Designing a helical minibinder for UPF0235 protein GX748_01945

The site on this target, UPF0235 protein GX748_01945 from the PVC group, poses a problem of mixed chemistry. Nonpolar side chains lie among charged groups and loops with exposed backbone. A binder must cover the greasy parts while giving any polar group it buries a partner to replace water.

Target sequence: MPWLTPTSDGCTVTVKATPRANRSEITGADPDWLRVRLQAPPVDGKANTELAALFASIFSIPKRAVELLSGDTARLKRIKLHGVPAETAAAVVARLTHDA

Starting binder, 66 residues with two helices facing the site: DPEAEEHIRTIPNRIPNFLLSVGYLRREARSRRSFRRRLRRNFRIFLATLRANLADFLAFLRRAAQ

Modelled complex:
């Protein structure tokens, strides 16, 4: 799964974010990225804040454990999930996207 | 204190994250050696996050006692 990389203290994931959506959600998994929709407009870091809140909720971690590694102003973002094993991220995403 | 409430809400969820990793490893690991190696890594991650969560919770309790 190219979108998912294990680390010594968790994992990193690659996301492609689409702003100005009706709902904040993970909509699917492509080989190279997770498809994510966000309600926030792509201004003043609002999308990044919403993305952190979304992933914190999905993976049951504090918002501070969701770290944006790259793509501050880009649709393609790399995100560190501190304390989430890669195997956990794979299982959670598979469950969320099973019927997609 | 919204930050303190977030700490309280997230403390009990670290155990399910580790358990999900074990379930995944049982289905996907190719060998007993690979299973044991990945399990040890994931348990170390779990222990590190548990220690950090307890430290945050204790800090919250100290503030609440003031």
């Amino acid at each position: 799964m190219p979108w998912l990389t294990p680390t010594s203290d968790g994992c990193t994931v690659t996301v492609k974010a689409t702003p100005r959506a009706n709902r904040s959600e993970i909509t699917g998994a492509d080989p190279d990225w997770l498809r994510v929709r966000l309600q926030a407009p792509p201004v003043d870091g609002k999308a990044n804040t919403e993305l952190a809140a979304l992933f914190a909720s999905i993976f049951s971690i504090p918002k501070r454990a969701v770290e944006l590694l790259s793509g501050d102003t880009a649709r393609l973002k790399r995100i560190k999930l501190h304390g989430v094993p890669a195997e956990t991220a794979a299982a959670v995403v598979a469950r969320l996207t099973h019927d997609a | 204190d919204p930050e303190a409430e977030e700490h309280i809400r997230t403390i009990p969820n670290r155990i399910p994250n580790f358990l999900l990793s074990v379930g995944y490893l049982r289905r996907e690991a190719r060998s007993r050696r690979s299973f044991r190696r990945r399990l040890r890594r994931n348990f170390r991650i779990f222990l590190a996050t548990l220690r950090a969560n307890l430290a945050d919770f204790l800090a919250f309790l100290r503030r609440a006692a003031q």

All structures and effects on binding described here are computed predictions, not measurements. Each round makes one or two swaps in the current lead, the best binder so far, and is judged against it.

Round 1. E6F and S21Y put two aromatic rings on the first helix. E6 has no steady target contact, while S21 rests on target P85 and shares a backbone hydrogen bond with target T88. The variant ranks far lower. It has no reliable placement on the target; tyrosine may crowd the space at 21, but either swap could be responsible.

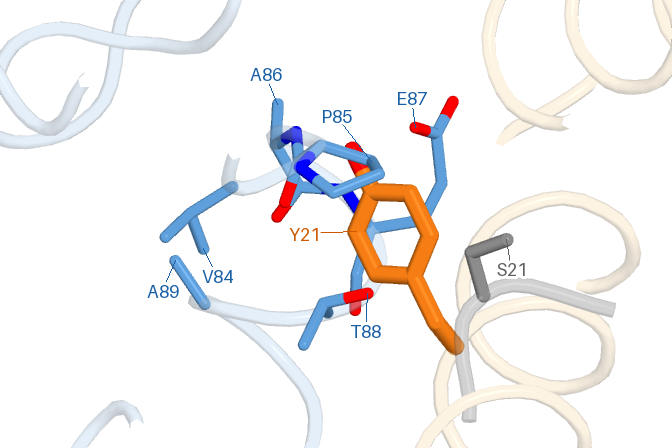
S21Y laid onto the earlier pose near target P85, E87 and T88, with the old side chain gray, the new one orange and target residues blue. Here and below, any dashes link polar atoms that lie close in one sampled model; only those that persist from model to model count as bonds in the text.

Round 2. E6Y changes the same noncontacting glutamate on its own. This design is expected to be a weaker binder. Its position is uncertain and contacts do not explain the loss, though removing a negative charge near the helix's N-terminus may destabilize it.

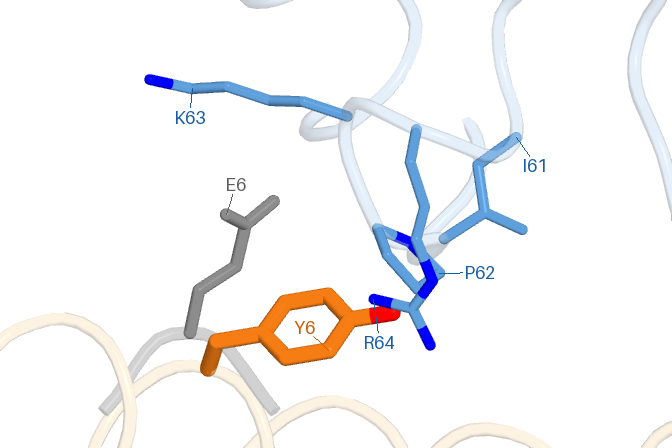
E6Y laid onto the earlier pose near target P62, K63 and R64.

Round 3. L20V shortens a first-helix leucine that leans on target T88. The result ranks much lower, with no dependable binding mode. Valine has less reach and, being beta-branched, suits helices less well; either could matter.

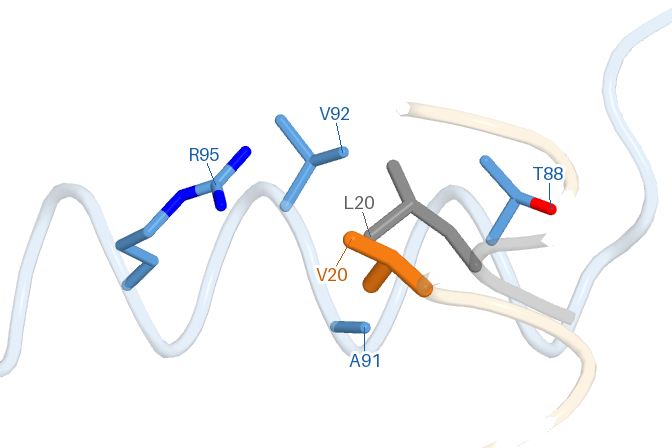
L20V with target T88, A91, V92 and R95.

Round 4. N13G removes a first-helix side chain that touches target S60. N42D, on the second helix, charges an asparagine that lies against target P85 and hydrogen-bonds to E87. A much weaker binder is expected, and the model cannot place it confidently. Glycine may loosen the helix and aspartate may repel target E87, but the effects cannot be separated.

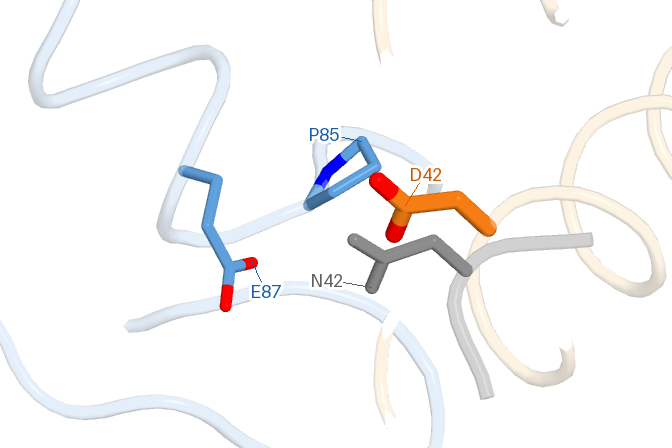
N42D laid onto the earlier pose beside target P85 and E87.

Round 5. L25F enlarges a first-helix leucine that lies against target E87. The design ranks far below the current lead. No clear arrangement emerges, perhaps because a rigid ring fits this spot less well than leucine.

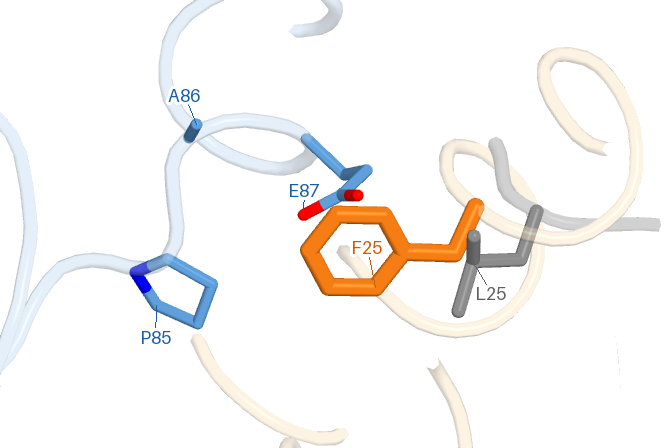
L25F laid onto the earlier pose near target P85, A86 and E87.

Round 6. P12I replaces a first-helix proline that has no steady target contact. The variant is expected to be a much stronger binder and becomes the current lead. I12 makes no steady contact either, but binder S21 now touches target E87 and gives up its bond to T88, while binder R14 leaves target P62. Proline lacks the amide hydrogen that helical bonding needs, so the gain probably comes from a better-formed helix.

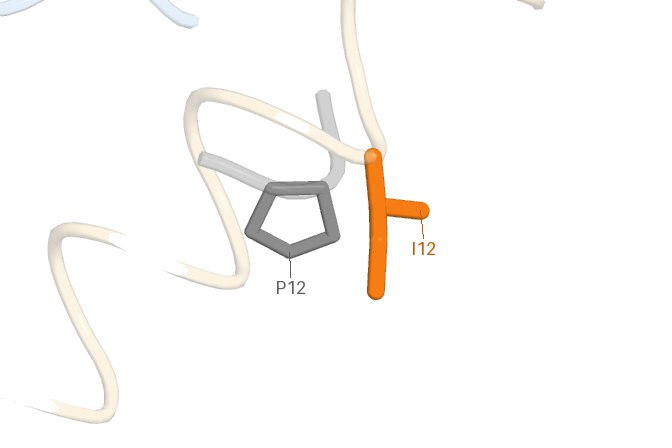
P12I, with no target residue close enough to draw.

Round 7. I45F alters a second-helix isoleucine nestled against target loop residues S8, D9, G83 and P85. This ranks far lower, and no trustworthy complex is predicted. The loops may leave a space whose shape suits isoleucine in particular.

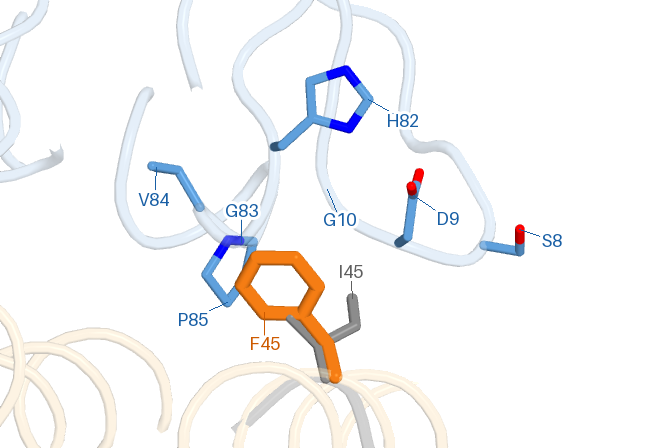
I45F laid onto the earlier pose among target S8, D9, G83 and P85.

Round 8. R38N replaces a second-helix arginine that forms a salt bridge with target E87. The expectation is a far weaker binder, with no settled position. Short, neutral asparagine cannot make that ion pair, which suggests that it helps anchor the binder.

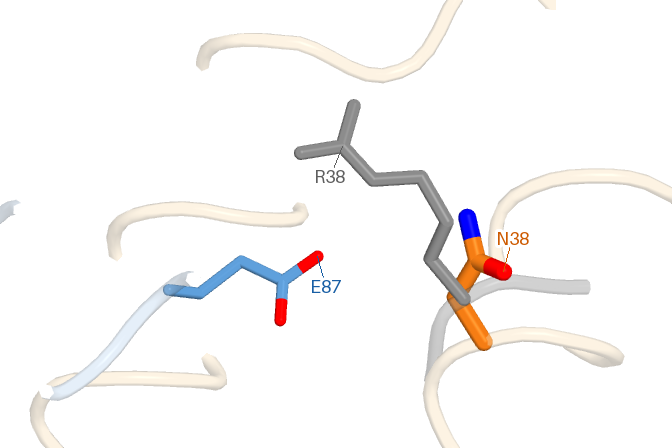
R38N with target E87.

Round 9. L20W enlarges the leucine now touching target T88 and A91, and I45N puts a polar group in place of the isoleucine on target S8, D9, G83 and P85. Together they rank much lower, leaving the docking uncertain. Crowding at 20 and lost nonpolar packing at 45 are both plausible causes.

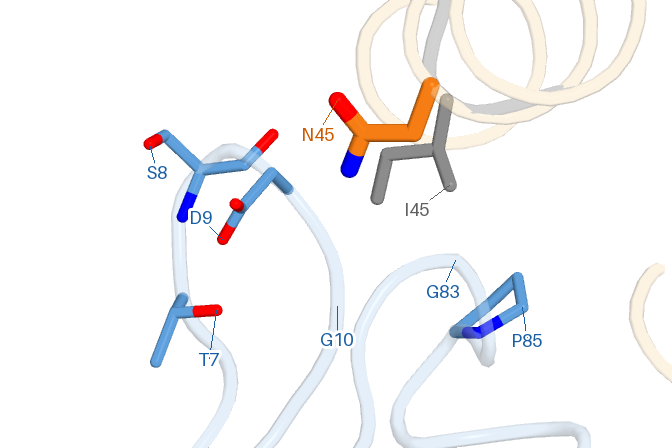
I45N laid onto the earlier pose among target S8, D9, G83 and P85.

Round 10. R14S and S21A shrink two first-helix residues. R14 hydrogen-bonds to the backbone of target S60 and G83, and S21 touches target P85 and E87. The pair ranks higher, and both swaps carry forward. S14 makes a backbone hydrogen bond with target S60, and A21 settles on target T88. Binder N17 trades its bonds to target F59 and T88 for bonds to S60 and the I58 backbone, while binder T10 takes over from N13 in touching S60. Smaller side chains may let the helix seat better, though neither swap can be credited alone.

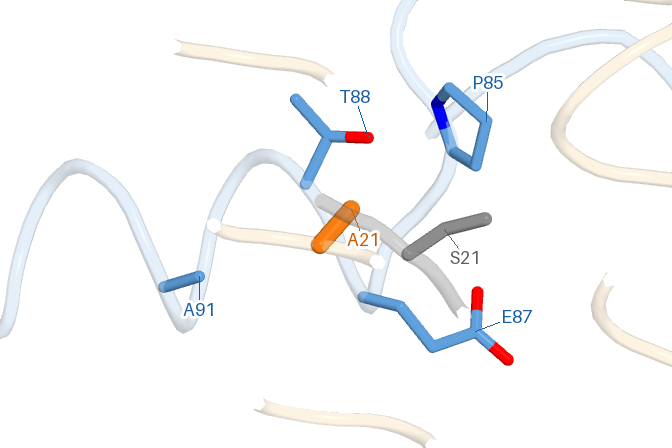
S21A with target P85, E87, T88 and A91.

Round 11. L25E puts an acid in place of the leucine on target E87, and N53A removes a second-helix hydrogen bond to the target S60 backbone. This variant is expected to bind much more weakly. E25 sits near the like-charged E87, A53 has no steady contact, and the binder shifts, with N17 returning to the target F59 backbone. Repulsion and the missing bond could both contribute.

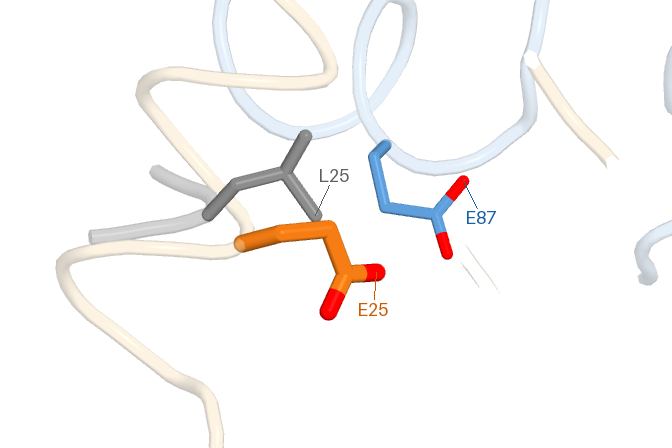
L25E with target E87.

Round 12. A21F enlarges the alanine on target T88, while Y24L removes a first-helix ring that spans target E87, A90 and A91. The ranking falls sharply. F21 touches E87 and T88, but L24 keeps only A91. Binder L25, R41 and T10 also lose contacts, although L20 and T49 gain some. Bulk at 21 may displace the helix, or leucine may cover too little at 24.

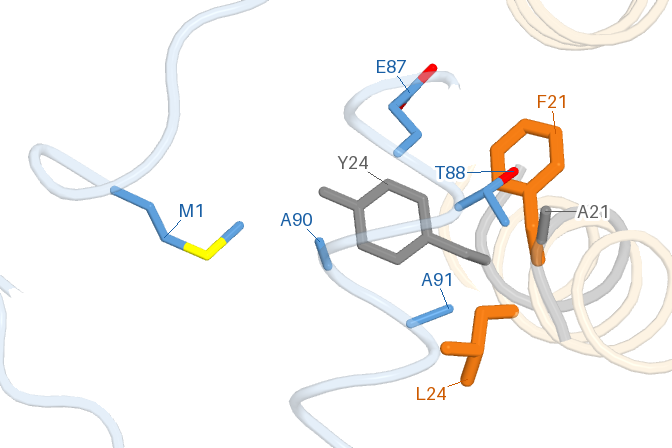
A21F and Y24L with target E87, T88, A90 and A91.

Round 13. E6H replaces a glutamate that now grazes target K63. N17Q lengthens the asparagine that bonds to target S60 and the I58 backbone and rests on V92. The design ranks far lower and has no convincing placement. An extra methylene could misalign the amide, but position 6 is also suspect, since changing it alone ranked lower in round 2.

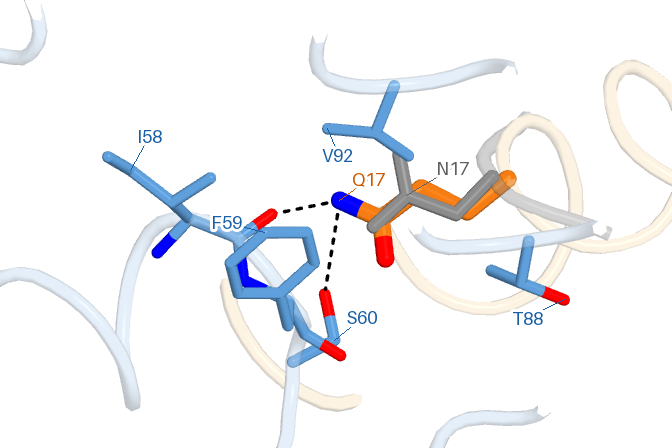
N17Q with target I58, F59, S60 and V92.

Round 14. L20M and I45L are conservative swaps at residues that now touch target V92 and R95, and target G83 and P85, respectively. A much weaker binder is expected. M20 keeps the same partners, and L45 keeps both and adds target D9. The contacts do not explain the drop; exact side-chain shape may matter at either position.

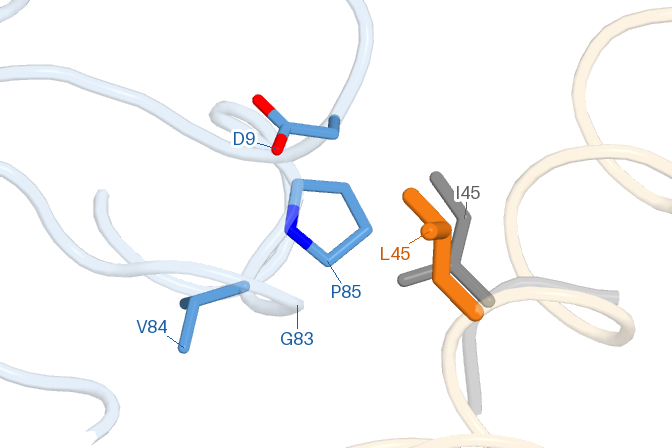
I45L with target D9, G83, V84 and P85.

Round 15. Y24N replaces the ring on target E87, A90 and A91, while I45L again changes the residue on target G83 and P85. This combination ranks far lower. N24 only brushes E87 and A91, L45 adds D9, and binder L20 loses target V92, despite new contacts from binder A21 and A52. Losing the ring's broad surface is a likely cost, but I45L is never tested alone and may share the blame.

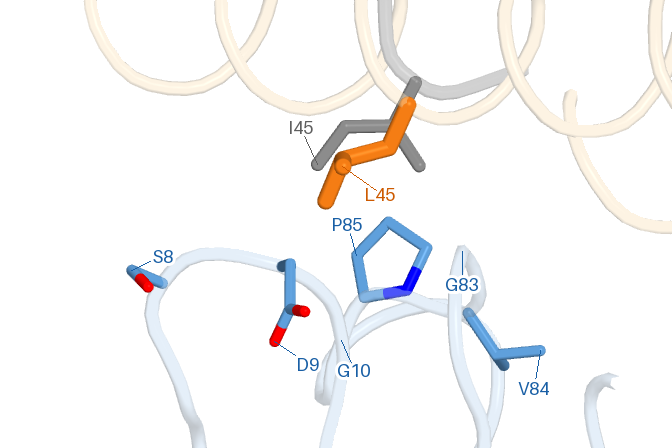
I45L with target S8, D9, G83 and P85.

Round 16. T10R lengthens a first-helix threonine that touches target S60, and F60Y adds a hydroxyl to a second-helix ring with no steady target contact. The variant is expected to be a stronger binder and becomes the current lead. R10 lies along both target S60 and I61, while binder Y60 stays off the interface. Arginine's reach may explain the gain, although tyrosine could help indirectly.

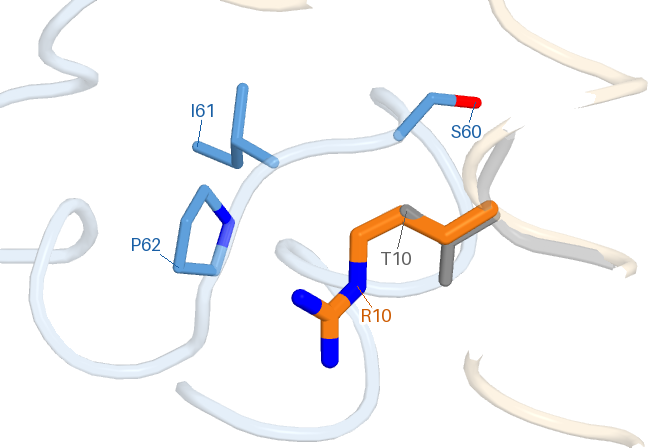
T10R with target S60, I61 and P62.

Round 17. S14L enlarges a serine that only skims target S60. T49I replaces a second-helix threonine that touches target I61 and hydrogen-bonds to the G83 backbone. The ranking is about the same, so the current lead stays. L14 rests on S60 and I49 on I61 and G83, but the bond to G83 disappears, as does binder N17's bond to S60. Added packing may offset the lost hydrogen bonds.

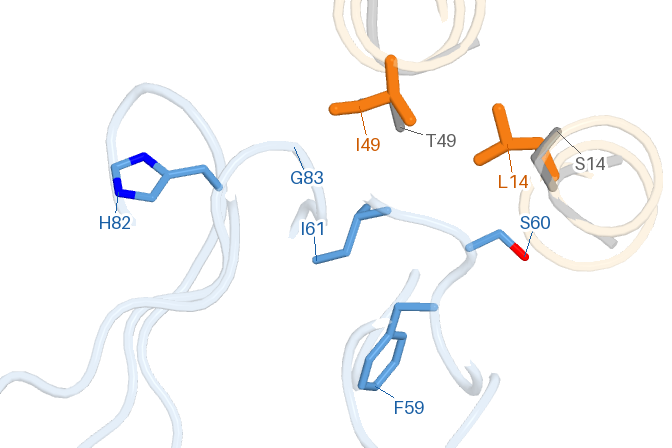
T49I and S14L with target S60, I61 and G83.

Round 18. T49I alone removes the hydroxyl from that threonine beside target I61 and G83. Expected binding is essentially unchanged, and the swap is not kept. The same two hydrogen bonds are lost and I49 again touches both residues, suggesting an even trade here and little effect from S14L.

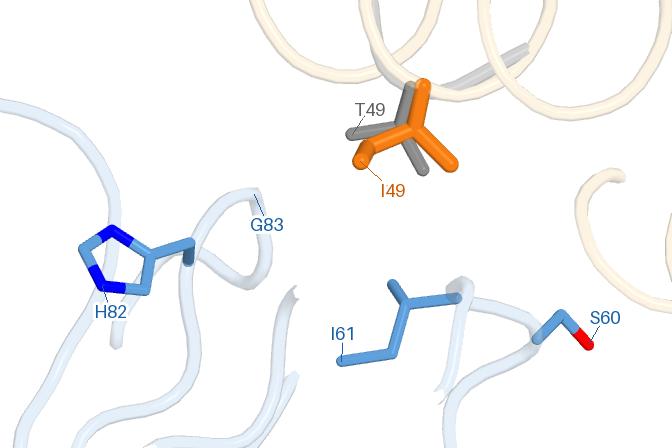
T49I with target S60, I61, H82 and G83.

Round 19. R9Q neutralizes a first-helix arginine with no steady target contact. It ranks about level with the current lead, which is retained. Q9 also stays clear of the target, so this charge seems to matter little.

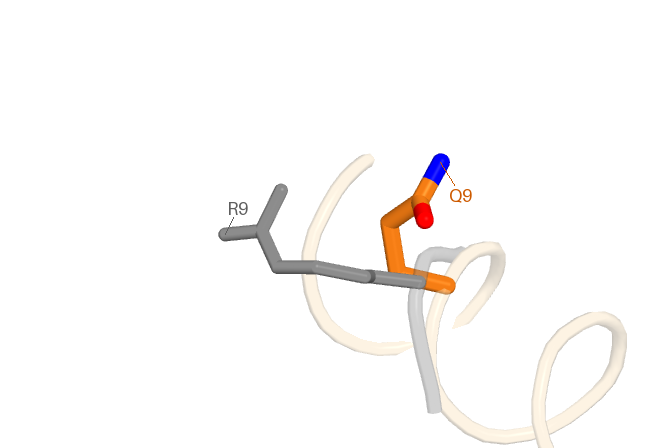
R9Q, with no target residue near enough to draw.

The best design overall comes from round 16 and carries T10R, P12I, R14S, S21A and F60Y. It ranks far higher than the start, and its interface is predicted with confidence.

Final sequence: DPEAEEHIRRIINSIPNFLLAVGYLRREARSRRSFRRRLRRNFRIFLATLRANLADFLAYLRRAAQ

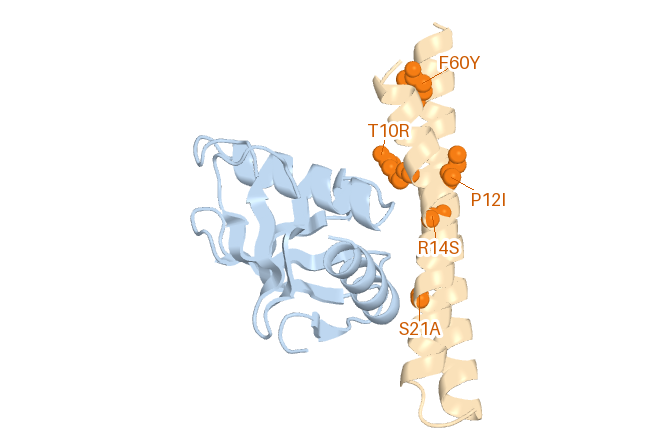
The final complex, with the target pale blue, the binder pale orange and side chains that differ from the start as orange spheres.

On the first helix, the predictions favor leucine at 20 against target V92 and R95, a small residue at 21 by target T88, and a broad ring at 24 across target E87, A90 and A91. Around target E87 they favor binder R38 for a salt bridge, N42 for a hydrogen bond and L25 for packing. Isoleucine at 45 suits target G83 and P85, while 49 accepts threonine or isoleucine. Near target S60, the preferred design uses arginine at 10 for reach and asparagines at 17 and 53 for hydrogen bonds. Binder R41 bonds to the backbone of target T7 and S8, and D56 pairs with target R64, though neither was varied.

The predictions argue against proline at 12, an aromatic ring at 6, and reshaping the side chains at 20, 25 or 45. With less certainty, because the swaps came in pairs, they also disfavor bulk at 21, smaller residues at 24 and negative charge next to target E87.